User: What surface does this nanobody cover on its target, the phage tail assembly chaperone from unclassified Alcaligenes?

Target: MRHDNLIYVLLKKYPAAVHGQDFWVGHPINRTTGEQSGAPFIMDWRLENTSMPTSEDIADLWQQYGEEALAYEFSTNARAQRDALLLELDSIVNNPLRFTSFEAVEQSSLAEYRQALLDVPQQAGFPNAIDWPKKPECIARA

Starting nanobody: DVQLQESGGGLVQAGGSLRLSCAASGSLSDLGLVGWWRQAPGKEREFVARILDGGNTKLADSVKGRFTISIDSAENTLALQMNRLKPEDTAVYYCFANNWRQYWGQGTQVTVSS

Predicted starting complex, target first:
Amino acid sequence: MRHDNLIYVLLKKYPAAVHGQDFWVGHPINRTTGEQSGAPFIMDWRLENTSMPTSEDIADLWQQYGEEALAYEFSTNARAQRDALLLELDSIVNNPLRFTSFEAVEQSSLAEYRQALLDVPQQAGFPNAIDWPKKPECIARA
Amino acid sequence: DVQLQESGGGLVQAGGSLRLSCAASGSLSDLGLVGWWRQAPGKEREFVARILDGGNTKLADSVKGRFTISIDSAENTLALQMNRLKPEDTAVYYCFANNWRQYWGQGTQVTVSS
Repeated sequence: MRHDNLIYVLLKKYPAAVHGQDFWVGHPINRTTGEQSGAPFIMDWRLENTSMPTSEDIADLWQQYGEEALAYEFSTNARAQRDALLLELDSIVNNPLRFTSFEAVEQSSLAEYRQALLDVPQQAGFPNAIDWPKKPECIARA
Repeated sequence: DVQLQESGGGLVQAGGSLRLSCAASGSLSDLGLVGWWRQAPGKEREFVARILDGGNTKLADSVKGRFTISIDSAENTLALQMNRLKPEDTAVYYCFANNWRQYWGQGTQVTVSS
């Protein structure tokens, strides 16, 4: 379970709550990598007339909503990665002088790559497993 | 940065069994989803089985009742037990993990002869 997954499952049970106002979530980090190194936890709980969820309550929420929470995280991450690749590509192809400097076969490869990026959410494996389109080599020369 | 390595593939007659293993360089319990995908020659990669963090499992309809997915916590390995193998199960089998990045193994060949 990651930091944002805990926020997600808490909001499924408490849909009116606001992370950063009604409750706060934290996680330990690996100082070398900066990545999450252990389970997330509730740092503070301020919902009136509601006891802070226990570790057992969180485990139950994870069993109920965990698949949905992971799918949401994976979809969000995949769309962000695709949008970053589209931004890089569009900085090249939206410049007419740069784009016309490519060979006709290279222009076709760029167009196919752009369409394949747009089609990522329609892949059968989305969001759990994604076949990322191969970046055309001509992008490195731009 | 997670490295995945499959083992246990090979040649088997139809009706036989194989057990695939996947070793990970990091704890499998720290990954949100771990599982198996396969690719037959000339076909798209297809889902076989997965385990979510917390132990929830799913198998493809084509393998339900024949395949079992499990994690060995002591050895930190993901396993796929494949029983009653059919020629259509012939493929390269990939260990797969997804967390905030996706990780693929190199693949292991499974060949089922008639």

Advisor: It covers a helical face carrying the target's Trp62, Glu67, Leu70 and Phe74, along with the N-terminal Met1 and Arg2 and a loop stretch from Gly125 to Ile130. CDR2 lies against the helical face, CDR1 and CDR3 reach both helix and loop, and the binder's framework residues Trp37 and Trp104 rest on the loop. Numbering is sequential along each chain, with no antibody scheme. Every structure and outcome here is computed by a predictive model, and none is measured.

User: The binder's Arg50, in CDR2, forms a salt bridge with the target's Glu67. What does R50G do?

Advisor: The mutant ranks lower, so the starting design remains the incumbent, the best so far and the base for the next swap. No reliable placement emerges for it. Glycine has no side chain, so the likely cost is leaving Glu67 without a partner at this position.

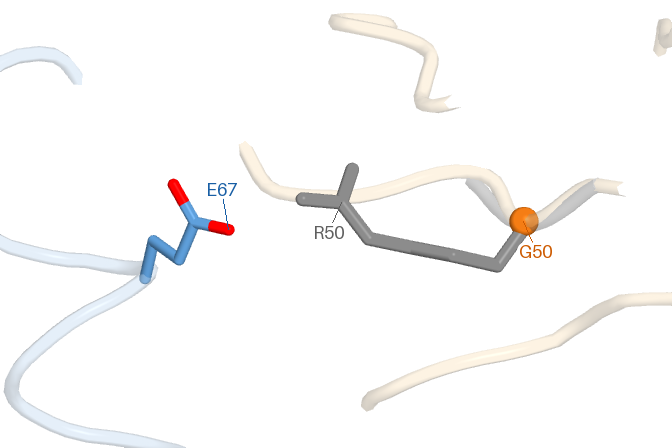
R50G laid onto the earlier design's pose beside the target's Glu67, with the old side chain gray, the new residue orange and the target blue. In every panel, a dashed line is a polar contact in that particular model; the text follows the consensus of the predictions, so the two can differ.

User: Gly54 in CDR2 only grazes the target's Trp62 and Gln63. How does G54Y fare?

Advisor: Predicted affinity is lower, and glycine stays. The mutant's contacts are uncertain. A tyrosine ring may crowd the helix, or the loop may need a backbone shape that glycine adopts more easily.

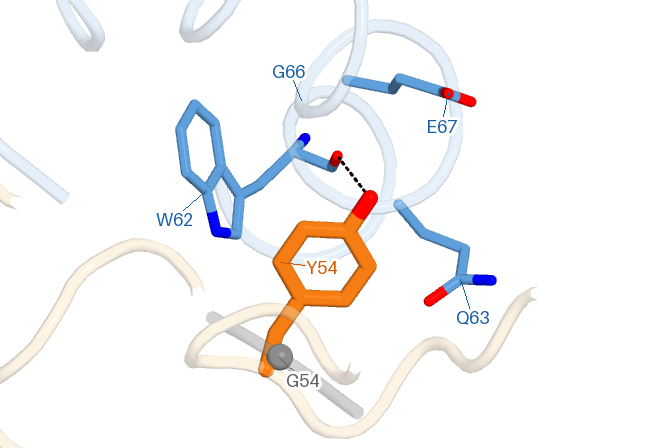
G54Y with the target's Trp62, Gln63, Gly66 and Glu67.

User: Its neighbor Asp53 hydrogen-bonds to the backbone of the target's Met1 and, through its own backbone, to Trp62. What about D53F?

Advisor: This one also ranks lower than the incumbent, and its position on the target is unresolved. Phenylalanine's side chain cannot make the hydrogen bond to Met1, which plausibly accounts for the drop.

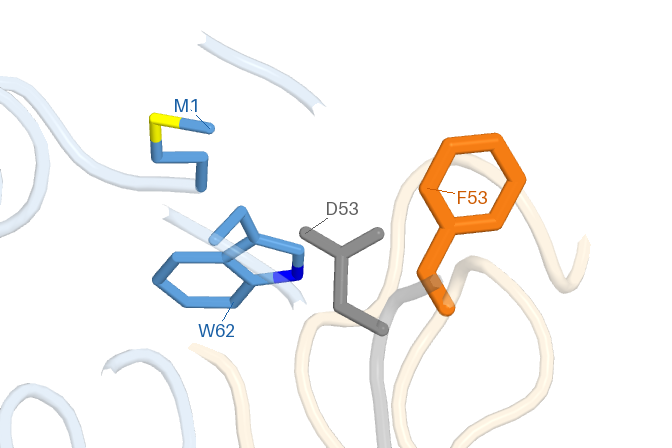
D53F beside the target's Met1 and Trp62.

User: In CDR1, Gly32 makes only glancing contact with the target's Leu70 and Phe74. What happens with G32L?

Advisor: Predicted affinity is higher, and the mutant becomes the incumbent. Leu32 nestles against the target's Arg2, Leu70 and Phe74, while the binder's Trp100 gains contact with the target's Glu73. Leucine probably fills a largely hydrophobic space that glycine leaves empty.

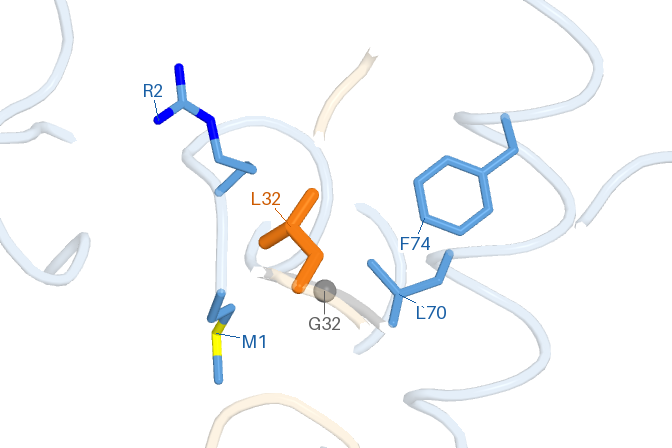
G32L among the target's Met1, Arg2, Leu70 and Phe74.

User: Next along CDR1, Leu33 rests against the target's Phe74. How does L33K compare?

Advisor: It ranks far lower, so leucine is retained. There is no trustworthy structure to inspect, but burying a charged amine beside an aromatic, water-avoiding patch is likely to be costly.

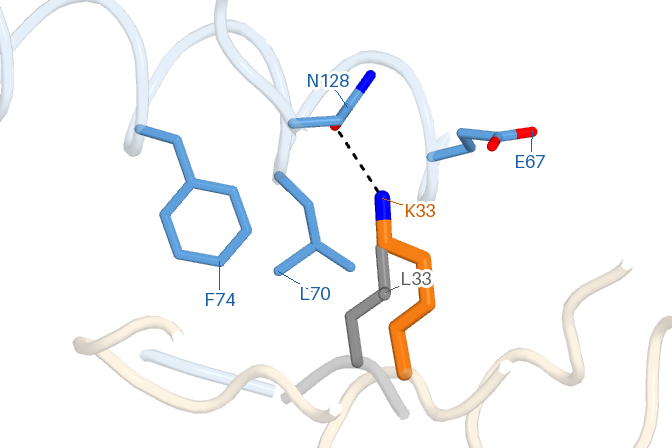
L33K with the target's Glu67, Leu70, Phe74 and Asn128.

User: Phe96 in CDR3 lies against the target's loop at Asn128 and Ala129. What does F96N change?

Advisor: The ranking is essentially unchanged, and the incumbent keeps Phe96. Asn96 finds no consistent partner, and the binder shifts. Its Leu32 gains the target's Met1 but loses Phe74, its Leu33 gains Leu70, its Trp37 trades Gly125 for Asn128, and its Leu52 leaves Glu67. These gains and losses may roughly cancel.

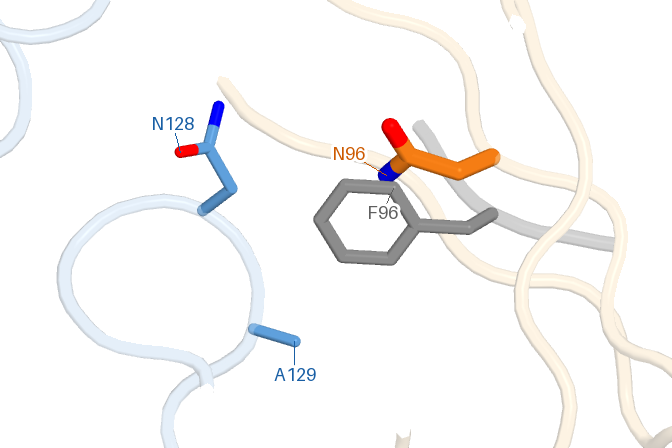
F96N beside the target's Asn128 and Ala129.

User: In CDR2, Asn56 brushes the target's Gln63, and Lys58 forms a salt bridge with Glu67. What about N56Q together with K58V?

Advisor: The pair gives lower predicted affinity, and neither swap is kept. The modelled arrangement is too uncertain to read. Valine cannot form the salt bridge, which is a plausible cause, but the longer glutamine could also contribute.

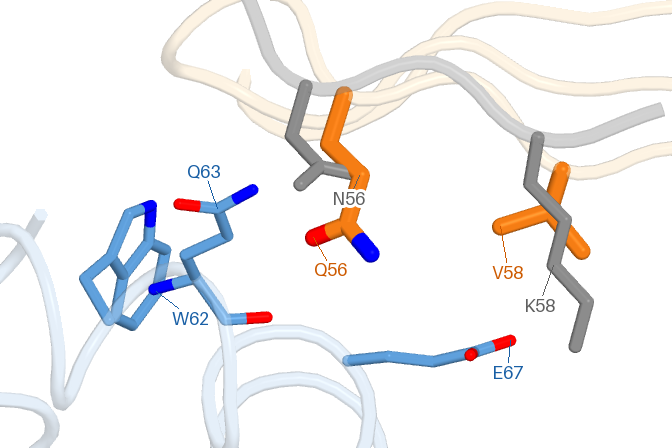
N56Q and K58V with the target's Trp62, Gln63 and Glu67.

User: The binder's Leu32 sits against the target's Arg2, Leu70 and Phe74. What does its isomer do in L32I?

Advisor: Isoleucine ranks lower, leaving leucine in place. Its contacts cannot be assigned reliably. Since both residues are hydrophobic and equal in size, shape probably matters: isoleucine branches nearer the backbone and may fit this space less well.

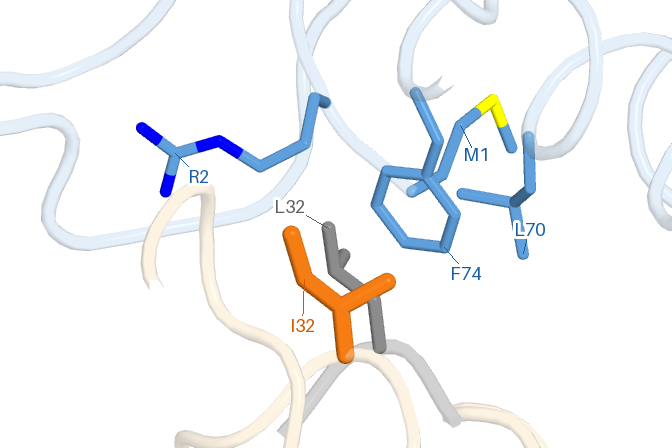
L32I among the target's Met1, Arg2, Leu70 and Phe74.

User: Back at the binder's Phe96, which touches the target's Asn128 and Ala129, how does F96E fare?

Advisor: Predicted affinity is far lower, and the swap is dropped. The mutant has no dependable placement. Because neutral asparagine is tolerated here, losing the ring seems an insufficient explanation, and the likelier problem is a negative charge partly shielded from water.

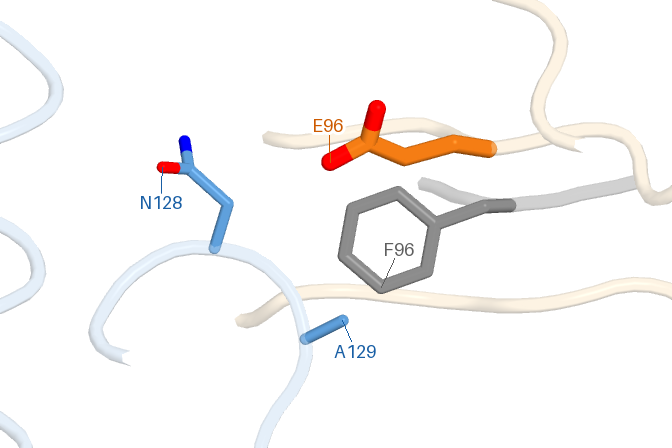
F96E beside the target's Asn128 and Ala129.

User: The binder's Asp53 still hydrogen-bonds to the target's Met1 and Trp62. What happens with D53G?

Advisor: It ranks lower than the incumbent, which stands. The geometry is uncertain, but glycine, like phenylalanine, offers no side-chain group to bond with the Met1 backbone. That shared loss may explain why both a small and a large replacement fall short.

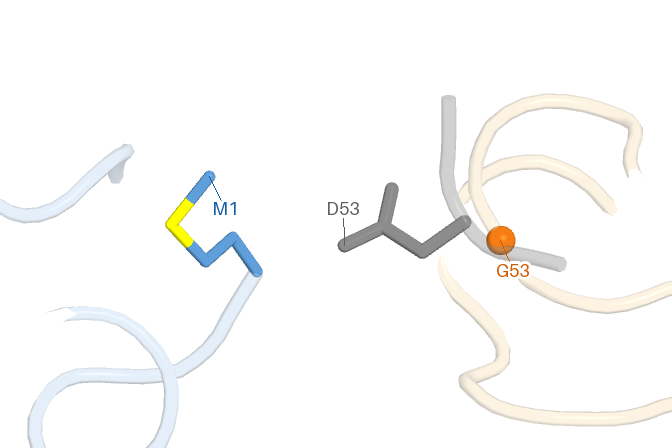
D53G near the target's Met1.

User: The binder's Leu32 contacts the target's Arg2, Leu70 and Phe74, and its Lys58 pairs with Glu67. What do L32Q and K58E do together?

Advisor: This mutant ranks far lower, and both swaps are discarded. No clear binding arrangement is predicted. Glutamine brings a polar group to a hydrophobic patch, and glutamate may repel Glu67, but their effects cannot be separated.

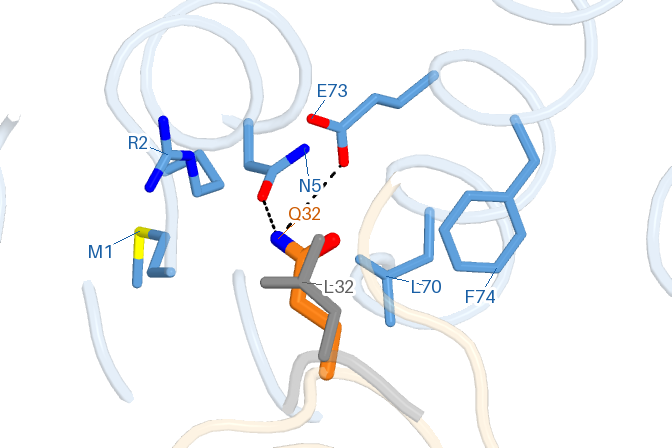
L32Q with the target's Met1, Arg2, Asn5, Leu70, Glu73 and Phe74.

User: Asn98 in CDR3 leans on the target's Phe74 and hydrogen-bonds to the backbone of Asn128. What about N98D?

Advisor: Predicted affinity is much lower, so asparagine stays. The new contacts are unresolved. Aspartate has nearly the same shape but is negatively charged and cannot donate a side-chain hydrogen bond, probably a poor match if it faces a backbone carbonyl.

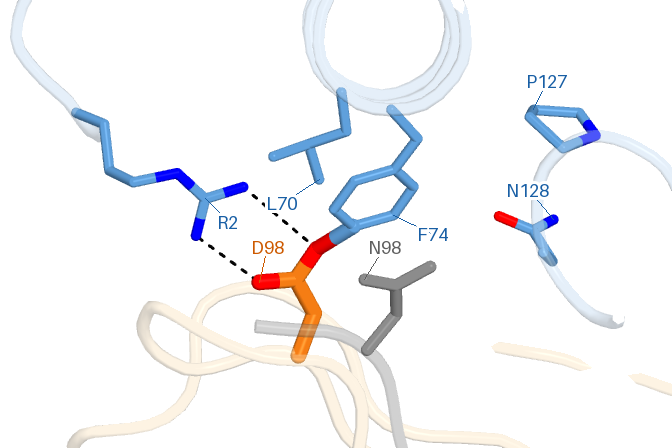
N98D with the target's Arg2, Leu70, Phe74, Pro127 and Asn128.

User: How does D53E fare, given the bonds from the binder's Asp53 to the target's Met1 and Trp62?

Advisor: It ranks higher and becomes the incumbent, carrying G32L with it. Glu53 makes the same hydrogen bonds, so the contacts do not explain the gain. The extra methylene may let the acidic group reach Met1 with less strain.

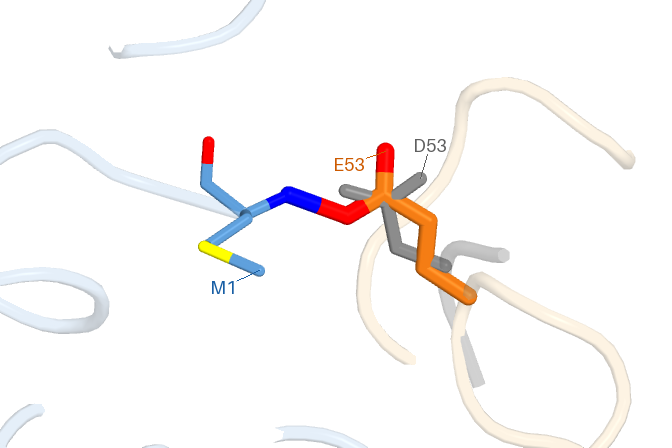
D53E near the target's Met1.

User: The binder's Arg50 still has its salt bridge to the target's Glu67. What does R50H do?

Advisor: Predicted affinity is higher, and the swap is carried forward. His50 sits against Glu67 without the salt bridge, while the binder's Asn56 now rests on the target's Gln63 and hydrogen-bonds to its backbone. Taken with the glycine result, this suggests that contact with Glu67 matters more here than a full charge, and a compact ring may let CDR2 settle closer.

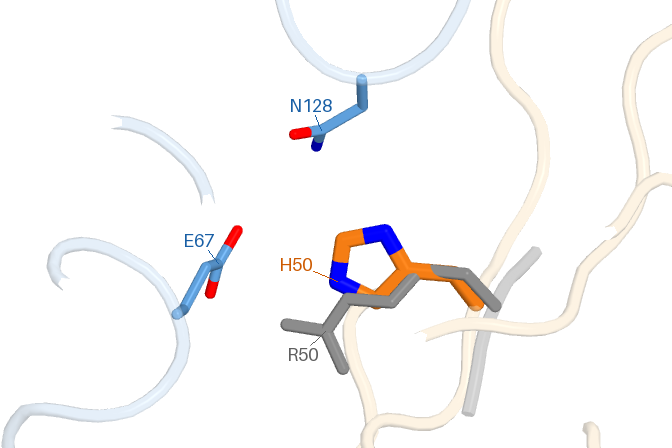
R50H with the target's Glu67 and Asn128.

User: In CDR3, Asn98 touches the target's Phe74 and bonds to the Asn128 backbone, while Trp100 lies across the target's Arg2, Glu73, Phe74 and Asn77. What about N98R with W100Q?

Advisor: The double mutant ranks higher and takes over as incumbent. Arg98 keeps the Phe74 contact and hydrogen-bonds to the target's backbone at both Pro127 and Asn128. Gln100 replaces the broad tryptophan contact with a hydrogen bond to Asn77. Arginine's reach and donor groups may suit the loop's carbonyls, though neither swap can be credited alone.

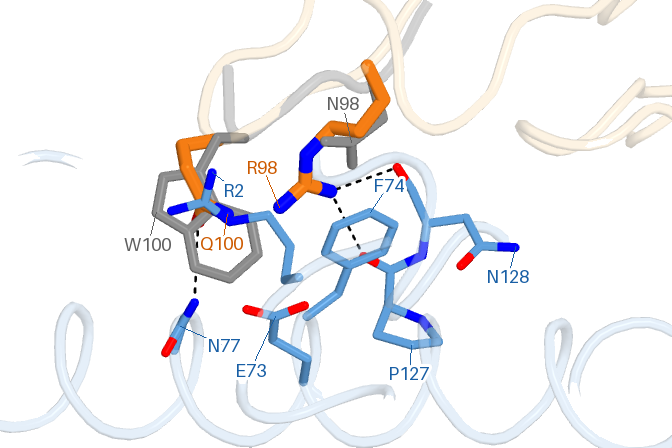
N98R and W100Q with the target's Arg2, Glu73, Phe74, Asn77, Pro127 and Asn128.

User: The binder's Phe96 remains against the target's Asn128 and Ala129. How does F96W compare?

Advisor: With tryptophan, predicted affinity is higher, and the swap is kept. Trp96 rests on Asn128. Elsewhere, the binder's Leu33 gains the target's Leu70, its His50 gains packing against Glu67, its Leu52 moves from Leu70 to Trp62, and its Gln100 loses the bond to Asn77. The larger, uncharged ring may help by adjusting how the whole binder sits.

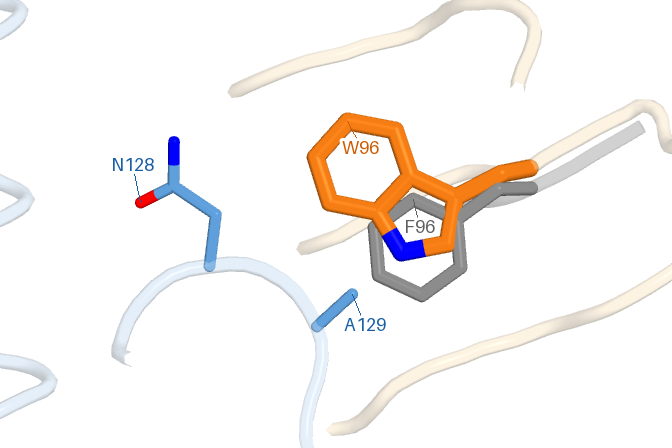
F96W beside the target's Asn128 and Ala129.

User: Which design is best overall?

Advisor: The incumbent carrying G32L, R50H, D53E, F96W, N98R and W100Q, which ranks far higher than the start and has a confidently predicted interface.

Its sequence: DVQLQESGGGLVQAGGSLRLSCAASGSLSDLLLVGWWRQAPGKEREFVAHILEGGNTKLADSVKGRFTISIDSAENTLALQMNRLKPEDTAVYYCWARNQRQYWGQGTQVTVSS

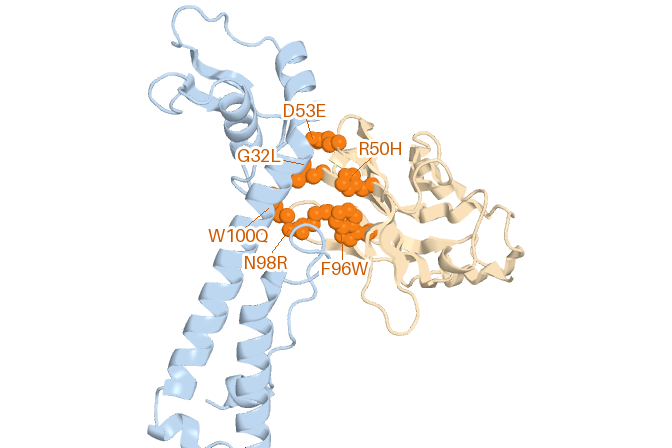
The whole final complex, with the target pale blue, the binder pale orange and the side chains that differ from the start as orange spheres.

User: What does this target want from a binder?

Advisor: Over the target's Leu70 and Phe74, the predictions favor hydrophobic side chains of a particular shape, with leucine at binder positions 32 and 33. In CDR2 they favor histidine at 50 against the target's Glu67, an acid at 53, preferably glutamate, to reach the Met1 backbone, and glycine over tyrosine at 54. The best design also keeps Asn56 on the target's Gln63 and Lys58 paired with Glu67, although no mutant isolates either.

Along the target's loop, the predictions favor tryptophan at binder position 96 and a hydrogen-bond donor at 98. Arg98 is supported only in combination with Gln100, which bonds to the target's Glu73 in the final model. Unvaried binder residues complete this side: Trp37, Gln102 and Trp104 gather around the target's Ala129, and Arg45 forms a salt bridge with the target's Asp131.

The predictions disfavor lysine at binder position 33 and acids at 96 or 98 especially strongly, as they do Gln32 combined with Glu58. They also argue against isoleucine at 32, glycine at 50, and giving up the acid at 53 for glycine or phenylalanine.